# Side-chain replacements in a minibinder against a HicB family antitoxin

The surface covered by the binder consisted of an exposed strand edge, the adjoining face of a β-sheet bordered by acidic residues, and part of a nearby helix. It belonged to a bacterial HicB family antitoxin from a type II toxin-antitoxin system. The structures and binding effects described here, however reasonable they seem, were computed and not measured.

Target sequence: MNTMTYNGYHARIEFDAEDEVFFGKIAGISDVIGFHGDSVAELKKAFHEAVDDYLETCRKIGKEPQRPYSGKMMFRVAPEVHRRAALAAELSGKSLNQWAEEVLEEAADHFAEARLSA

Starting binder, 71 residues: MELLDSEFLSEDGKNLLWRLWVRDVAGEEHTFLVNLAGPTGFKIEGAEDDSEEYIRQVNLVVTRFRRRLFQ

Predicted structure:
Amino acid sequence: MNTMTYNGYHARIEFDAEDEVFFGKIAGISDVIGFHGDSVAELKKAFHEAVDDYLETCRKIGKEPQRPYSGKMMFRVAPEVHRRAALAAELSGKSLNQWAEEVLEEAADHFAEARLSA
Amino acid sequence: MELLDSEFLSEDGKNLLWRLWVRDVAGEEHTFLVNLAGPTGFKIEGAEDDSEEYIRQVNLVVTRFRRRLFQ
């Protein structure tokens, strides 16, 4: 697999045929950081600069920079959903994190199986 | 995804803050903030949907918007 990487970050890259431009984003984090270039060299430079700028900005404002696929997730859900999940975890003898991880894993596995059987 | 409108909000050094309004392929309208940090990158805030396809379309719309500003 050939991916663009820099300072522990990864880029997801695509080519826009209509405008003939490469565009990308930093992958695996919830902050949406984009960049673009008209050539591979320009795109790579833009990616490196976007990462450097993101880290510098985080440092200046006292924010911990996000790292790709850290295992840390945050959800906004309806209060009733939150209550039901918390109760289900308690009744199962699990922490909310443990319960949620198991549910997410099963859902991800079953989603892949459903797509393959369709 | 279609860019419907844009509004310049502020400038702080090299950071240019804009609000964009878009219409997705389903016809739903959305708004979000974009910080254009010079020619190298941008940060999007207030995205209402975090699906990969929505984020990809937002990234593309902002890329095209940014290129038109700096051409």

The binder's fourth strand paired with the target's edge, with binder F42 and I44 making backbone hydrogen bonds to target G34 and V32. Its helix crossed the sheet, setting N59, L60 and T63 against target F23, while binder R56, R64 and R67 formed salt bridges with the acidic border. Each round altered the working design, meaning the best-ranked binder up to that point.

## Round 1: D to E at position 12 and T to V at position 63

Replacing D with E at position 12 and T with V at position 63 left the ranking about the same, and neither replacement was kept. Position 12, in the first strand, had no stable target contact with either residue. In the helix, valine preserved threonine's packing against target F23 and H36 and added target V21, while binder E52 lost its salt bridge to target R12. The two side chains have similar branched shapes, which may explain the tolerance.

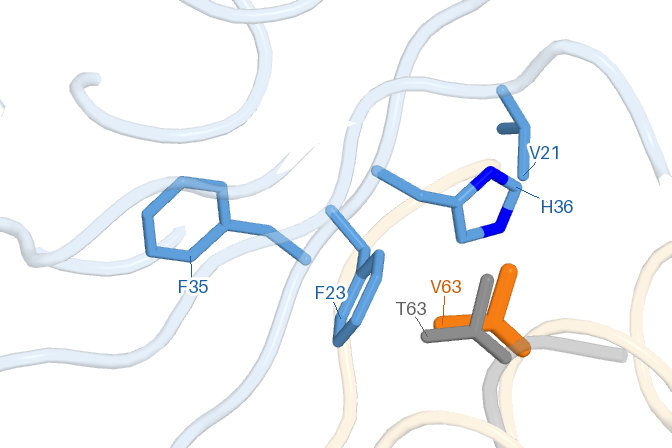
T to V at position 63, with the old side chain in gray, the new one in orange, and target V21, F23, F35 and H36 in blue. Dashes in these pictures mark polar contacts in a single prediction; the text counts only contacts that most of the models share.

## Round 2: N to H at position 15 and I to Q at position 55

The pair N to H at position 15 and I to Q at position 55 was favored by the calculation and became the working design. In the second strand, histidine formed a hydrogen bond to target D53, where asparagine had made no lasting contact. In the helix, isoleucine had rested against target K25 and V32, and glutamine retained only V32.

Elsewhere, binder K43 gained a salt bridge to target D31, and binder E48 settled against target S30, near the like charge of D31. The new polar bonds plausibly helped, but neither replacement was tested alone.

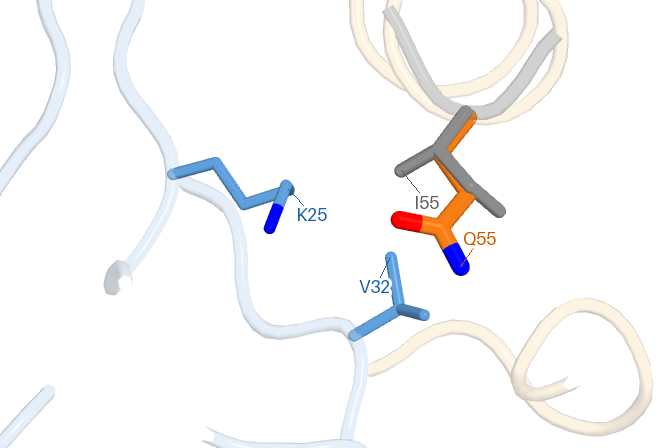
I to Q at position 55, beside target K25 and V32.

## Round 3: H to R at position 15

H to R at position 15 made little difference to the ranking, so histidine stayed. Arginine turned the hydrogen bond with target D53 into a salt bridge and also hydrogen-bonded to target T57. The cost of ordering and desolvating a long, charged side chain may have cancelled those gains.

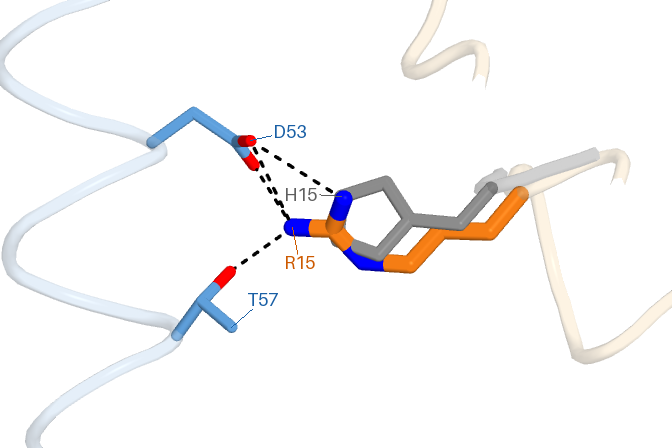
H to R at position 15, with target D53 and T57.

## Round 4: N to Q at position 59

With N to Q at position 59, the design was expected to be a weaker binder and was set aside. Asparagine had hydrogen-bonded from the helix to the backbone of target G24. Glutamine lost that bond and lay against target K25, which also gained a hydrogen bond from binder Q55. A backbone partner has little freedom to move, so one extra methylene probably put the amide out of register.

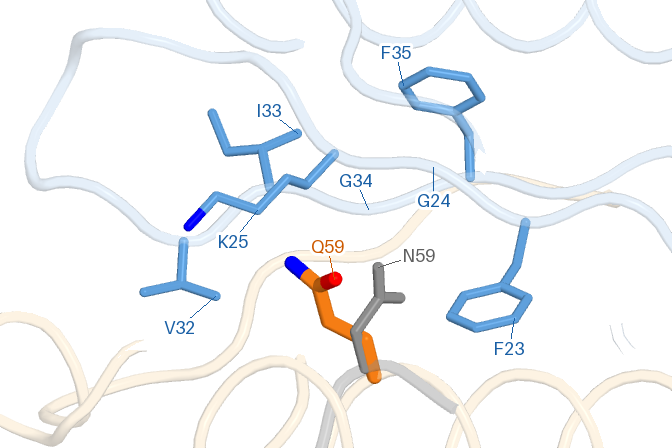
N to Q at position 59, among target residues including F23, G24 and K25.

## Round 5: G to I at position 41

G to I at position 41 ranked far worse, and glycine was retained. This fourth-strand glycine had only grazed target G34 and F35. The variant could not be placed reliably on the target, so its contacts were unknown. A likely inference is that a bulky side chain obstructed the close approach of the two strands.

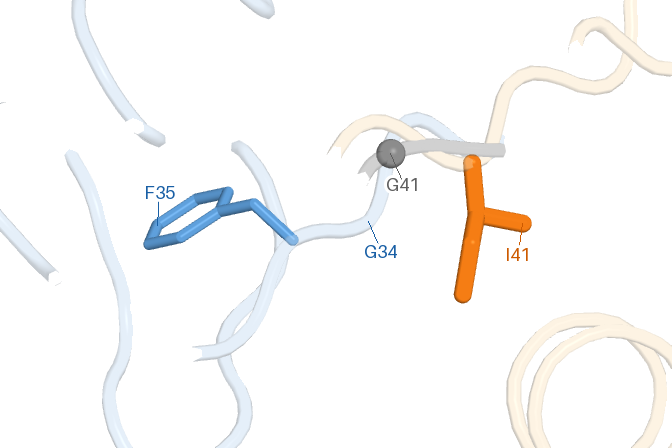
G to I at position 41, near target G34 and F35.

## Round 6: Q to H at position 55 and R to M at position 67

Together, Q to H at position 55 and R to M at position 67 ranked about level with the working design and were not adopted. Histidine kept the contact with target V32 and added S30. Near the helix end, methionine packed against target D19, V21 and H36, but gave up arginine's salt bridge to target D38 and hydrogen bond to the D19 backbone.

The strand pairing also shifted. Binder T40 and F42 lost their backbone bonds to target H36 and G34, while binder P39 bonded to H36 and touched target A46. Binder H15 lost its bond to target D53. Gains and losses apparently balanced.

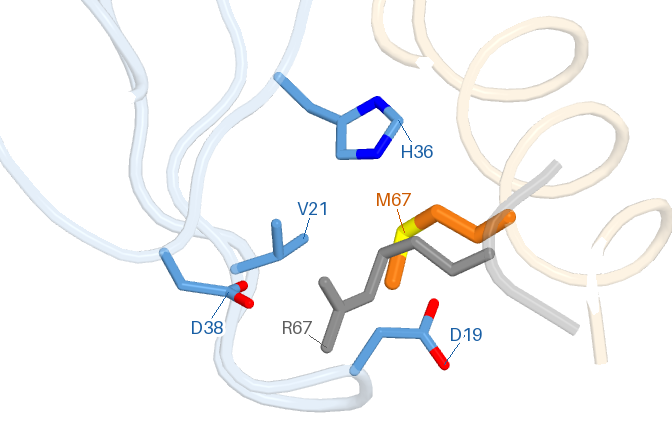
R to M at position 67, with target D19, V21, H36 and D38.

## Round 7: G to W at position 41 and R to N at position 68

The calculation strongly disfavored G to W at position 41 combined with R to N at position 68, and both were dropped. Tryptophan pressed against target V32 and G34 and took over the backbone bond to G34. Binder T40 and F42 lost their backbone pairing, with T40 now meeting target A50 and F42 meeting target I33 and T57. In the helix, asparagine forfeited arginine's salt bridge to target D19. The disturbed strand fitted the suggestion from round 5 that position 41 had little room, although the lost charge may have contributed.

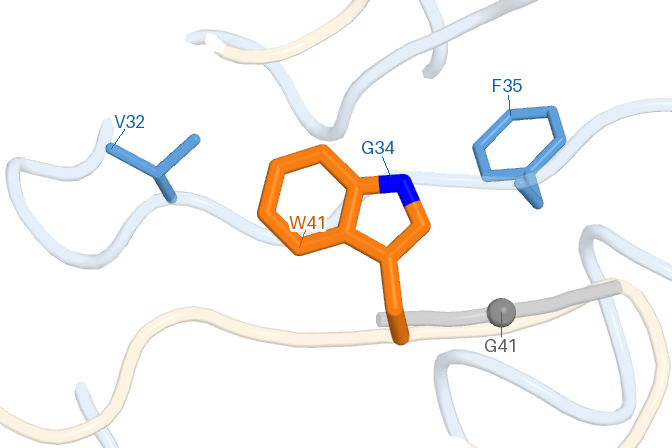
G to W at position 41, alongside target V32, G34 and F35.

## Round 8: R to Y at position 67

R to Y at position 67 was neither favored nor disfavored, and arginine remained. Tyrosine lay against target D19, V21 and D38, exchanging the salt bridge to D38 for a hydrogen bond. Binder R68 gained a salt bridge to target E18, while binder R64 stopped packing against target D19. As in round 6, a large neutral side chain seemed an adequate substitute here.

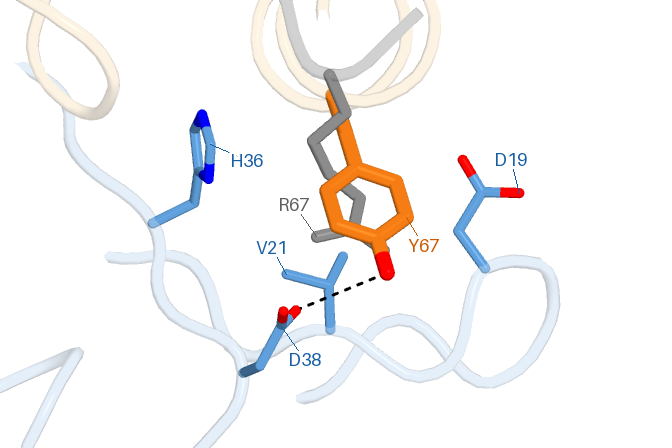
R to Y at position 67, near target D19, V21, H36 and D38.

## Round 9: H to R at position 15 and L to M at position 60

Combining H to R at position 15 with L to M at position 60 gave a worse ranking, and the working design stood. Arginine again engaged target D53 and T57. In the helix, methionine touched target D16 and F23, just as leucine had. Since the arginine alone had been neutral, methionine was the likelier cause. The contacts did not explain the decline, though methionine's greater flexibility might.

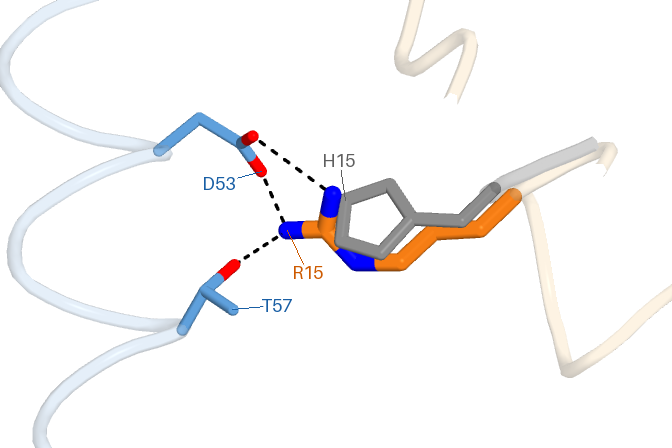
H to R at position 15, beside target D53 and T57.

## Round 10: E to Q at position 52

The ranking hardly moved with E to Q at position 52, which was not kept. Glutamate, early in the helix, had formed a salt bridge with target R12, whereas glutamine merely brushed target K25. That ion pair apparently contributed little, as is common when water competes for both charges.

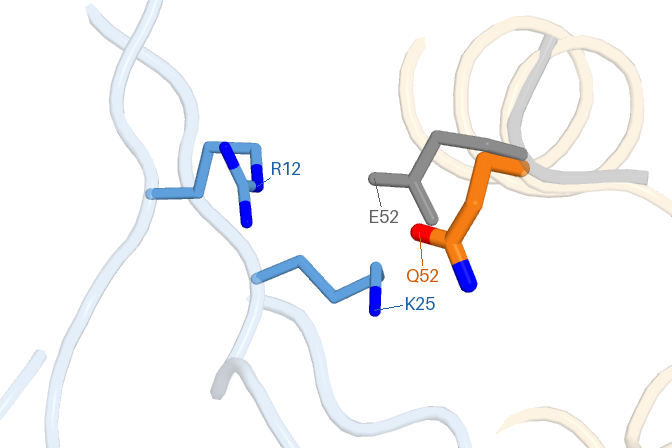
E to Q at position 52, with target R12 and K25.

## Round 11: F to H at position 32

F to H at position 32 was expected to give a stronger binder and was carried forward. Neither residue at this third-strand site made a persistent contact with the target, so the interface offered no explanation. An indirect effect on the binder's own fold was possible.

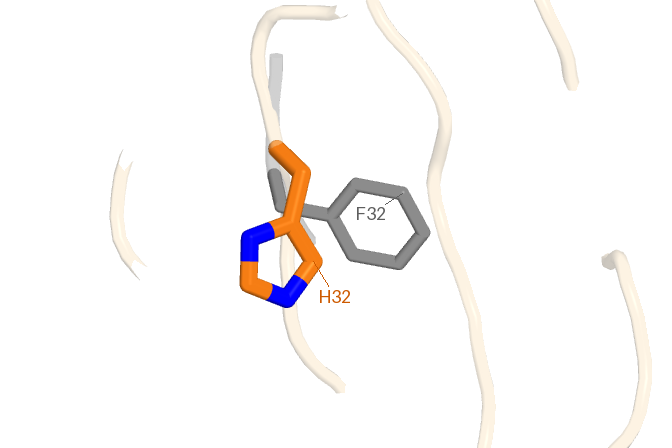
F to H at position 32, with no target residue close enough to be drawn.

## Round 12: H to Y at position 15 and K to M at position 43

The variant carrying H to Y at position 15 and K to M at position 43 ranked worse and was discarded. Tyrosine packed against target D53 and hydrogen-bonded to both it and target E56. In the fourth strand, lysine had lain along target D31 and I33 and formed a salt bridge to D31, despite the nearby positive charge of target K63. Methionine instead met target V32 through packing and a backbone bond.

Binder E52 also lost a salt bridge to target K25, and binder T63 lost contact with target V21. Removing the lysine's charge was a plausible cause, but it could not be separated from the other changes.

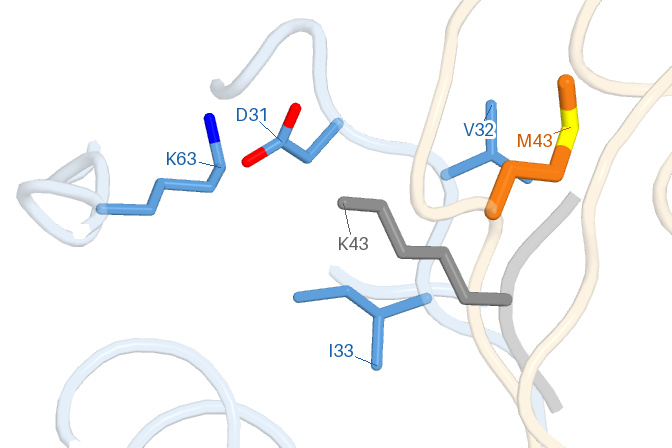
K to M at position 43, among target D31, V32, I33 and K63.

## Round 13: F to N at position 42 and R to H at position 64

F to N at position 42 with R to H at position 64 was heavily disfavored, and neither was retained. Phenylalanine had packed against target G34 and paired with its backbone, while arginine had bridged from the helix to target D16, E18 and D19. No trustworthy arrangement of the new complex emerged. Asparagine is a poorer strand former, and histidine is short and mostly uncharged, so either replacement could have removed an anchor.

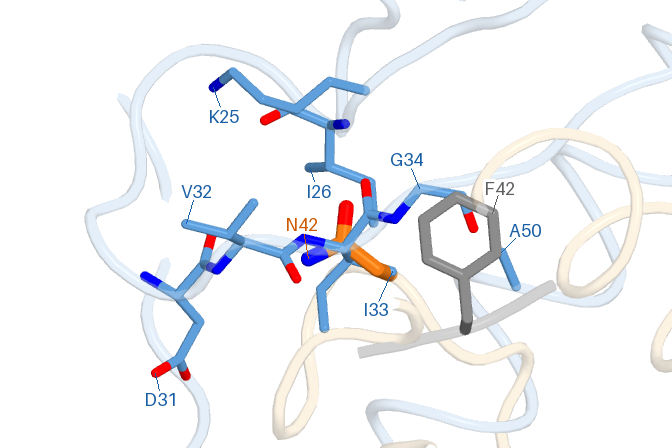
F to N at position 42, with the variant laid onto the earlier design's pose near target V32, I33, G34 and A50.

## Round 14: K to R at position 43 and L to A at position 60

A much weaker binder was predicted for K to R at position 43 plus L to A at position 60, so the working design was unchanged. Arginine kept the contact with target I33 but lost target D31, despite conserving the charge. Alanine still touched target F23 but no longer reached D16. Binder T63 lost target V21, and binder R64 lost its salt bridge to target E18. Thinner packing under the helix may have compounded the loss at the strand.

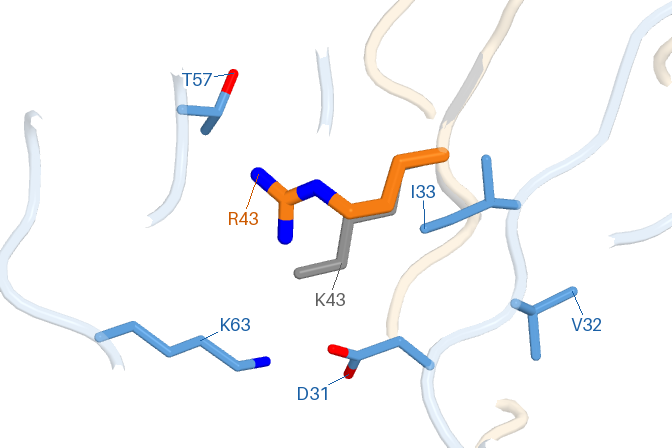
K to R at position 43, with target D31, V32, I33, T57 and K63.

## Round 15: E to R at position 2

E to R at position 2 ranked about the same and was not taken up. This first-strand site had no steady contact with the target before or after, which probably explained why even a charge reversal was tolerated.

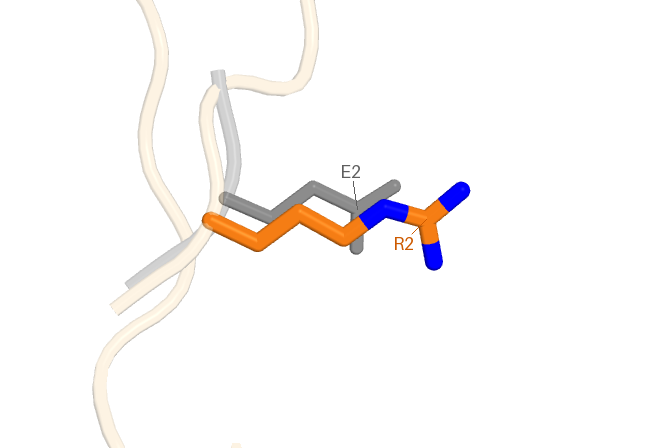
E to R at position 2, with no target residue near enough to show.

## Round 16: E to H at position 48

The calculation disfavored E to H at position 48, and glutamate stayed. Histidine in this loop maintained the contact with target S30, added target M74 and removed the like-charge pairing with target D31. However, binder E52 lost its salt bridge to target K25. Given the tolerance at position 52 in round 10, these contacts did not readily account for the result.

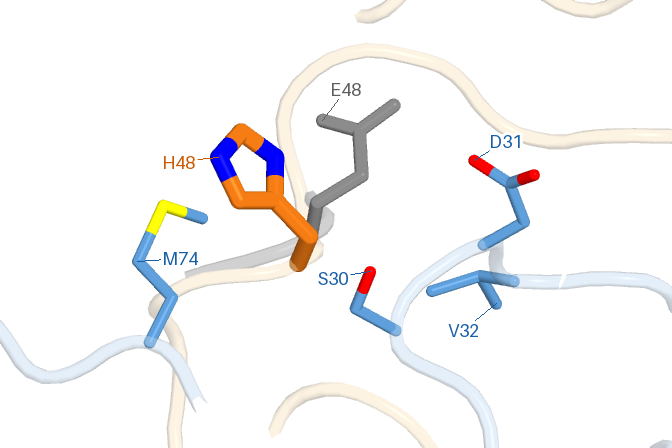
E to H at position 48, near target S30, D31, V32 and M74.

## Round 17: K to H at position 43

On its own, K to H at position 43 ranked worse and was not kept. Histidine touched target I33 but lost both the packing and the salt bridge with target D31. Relief from the repulsion of target K63 apparently did not compensate. Methionine, arginine and histidine had all lost D31, suggesting that lysine's particular reach mattered along with its charge.

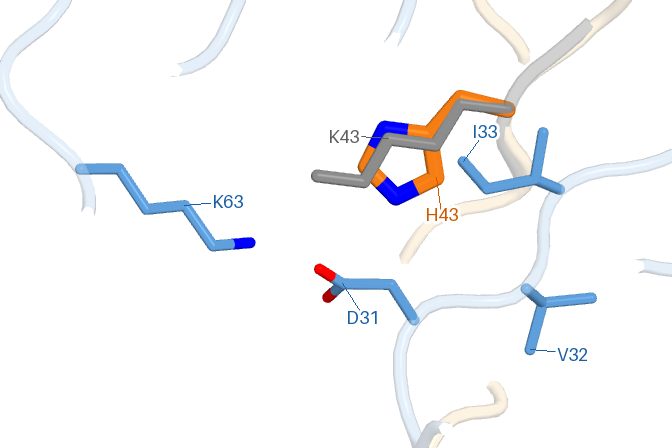
K to H at position 43, beside target D31, V32, I33 and K63.

## Round 18: R to Q at position 66

R to Q at position 66 ranked better and entered the working design. Arginine, late in the helix, had only packed against target H36 in the preceding working design, whereas glutamine hydrogen-bonded to it. Binder T63 meanwhile lost its contact with target V21. A shorter, neutral amide able to donate or accept a hydrogen bond may have suited the imidazole ring better.

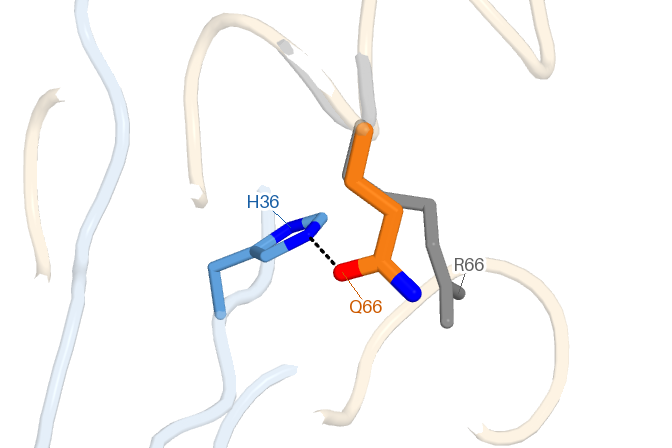
R to Q at position 66, with target H36.

## Round 19: A to R at position 37

A to R at position 37 left predicted binding essentially unchanged, and alanine was retained. From the third strand, alanine had scarcely reached target D53, while arginine packed against it and formed a salt bridge. Binder K14 and H15 already engaged that aspartate, so another partner may have had little to add.

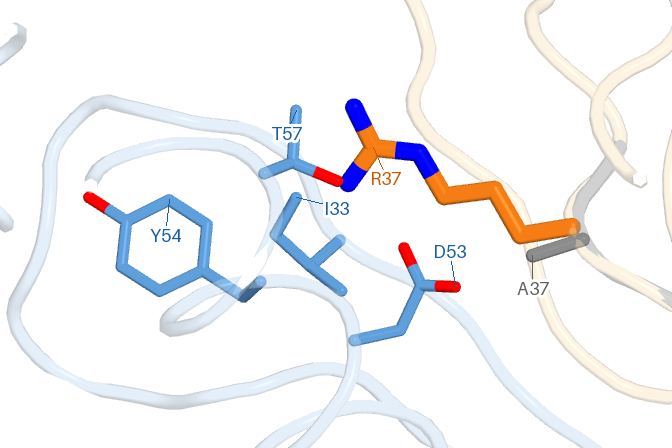
A to R at position 37, among target I33, D53, Y54 and T57.

## The final design

The best design overall came from round 18 and ranked far better than the start. It carried N to H at position 15, F to H at position 32, I to Q at position 55 and R to Q at position 66.

Final sequence: MELLDSEFLSEDGKHLLWRLWVRDVAGEEHTHLVNLAGPTGFKIEGAEDDSEEYQRQVNLVVTRFQRRLFQ

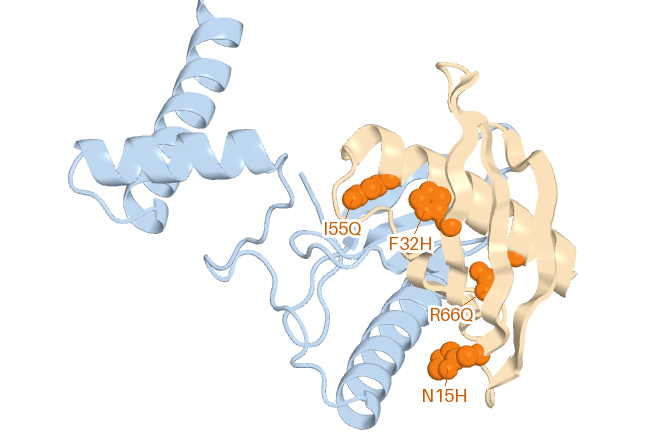
The whole final complex, with the target in pale blue, the binder in pale orange and the side chains that differ from the start as orange spheres.

## What the target wants from a binder

The predictions favored close backbone pairing of binder T40, F42 and I44 with target H36, G34 and V32, together with glycine at position 41 and a lysine at 43 reaching target D31. Along the helix, they favored asparagine at 59 for the backbone of target G24, leucine at 60 against target F23, and glutamine at 66 for target H36. Histidine at 32 and glutamate at 48 were preferred for unclear reasons. Support for binder H15 near target D53, Q55 over target V32, the F42 ring, and R64 facing target D16, E18 and D19 came only from paired replacements.

Binder positions 2, 12, 37, 52, 63 and 67 tolerated the alternatives tried, and extra salt bridges to target D53 brought no predicted gain. The calculations argued against adding bulk at position 41, lengthening the amide at 59 or replacing the lysine at 43, and, less directly, against altering binder L60 or giving up F42 and R64 together.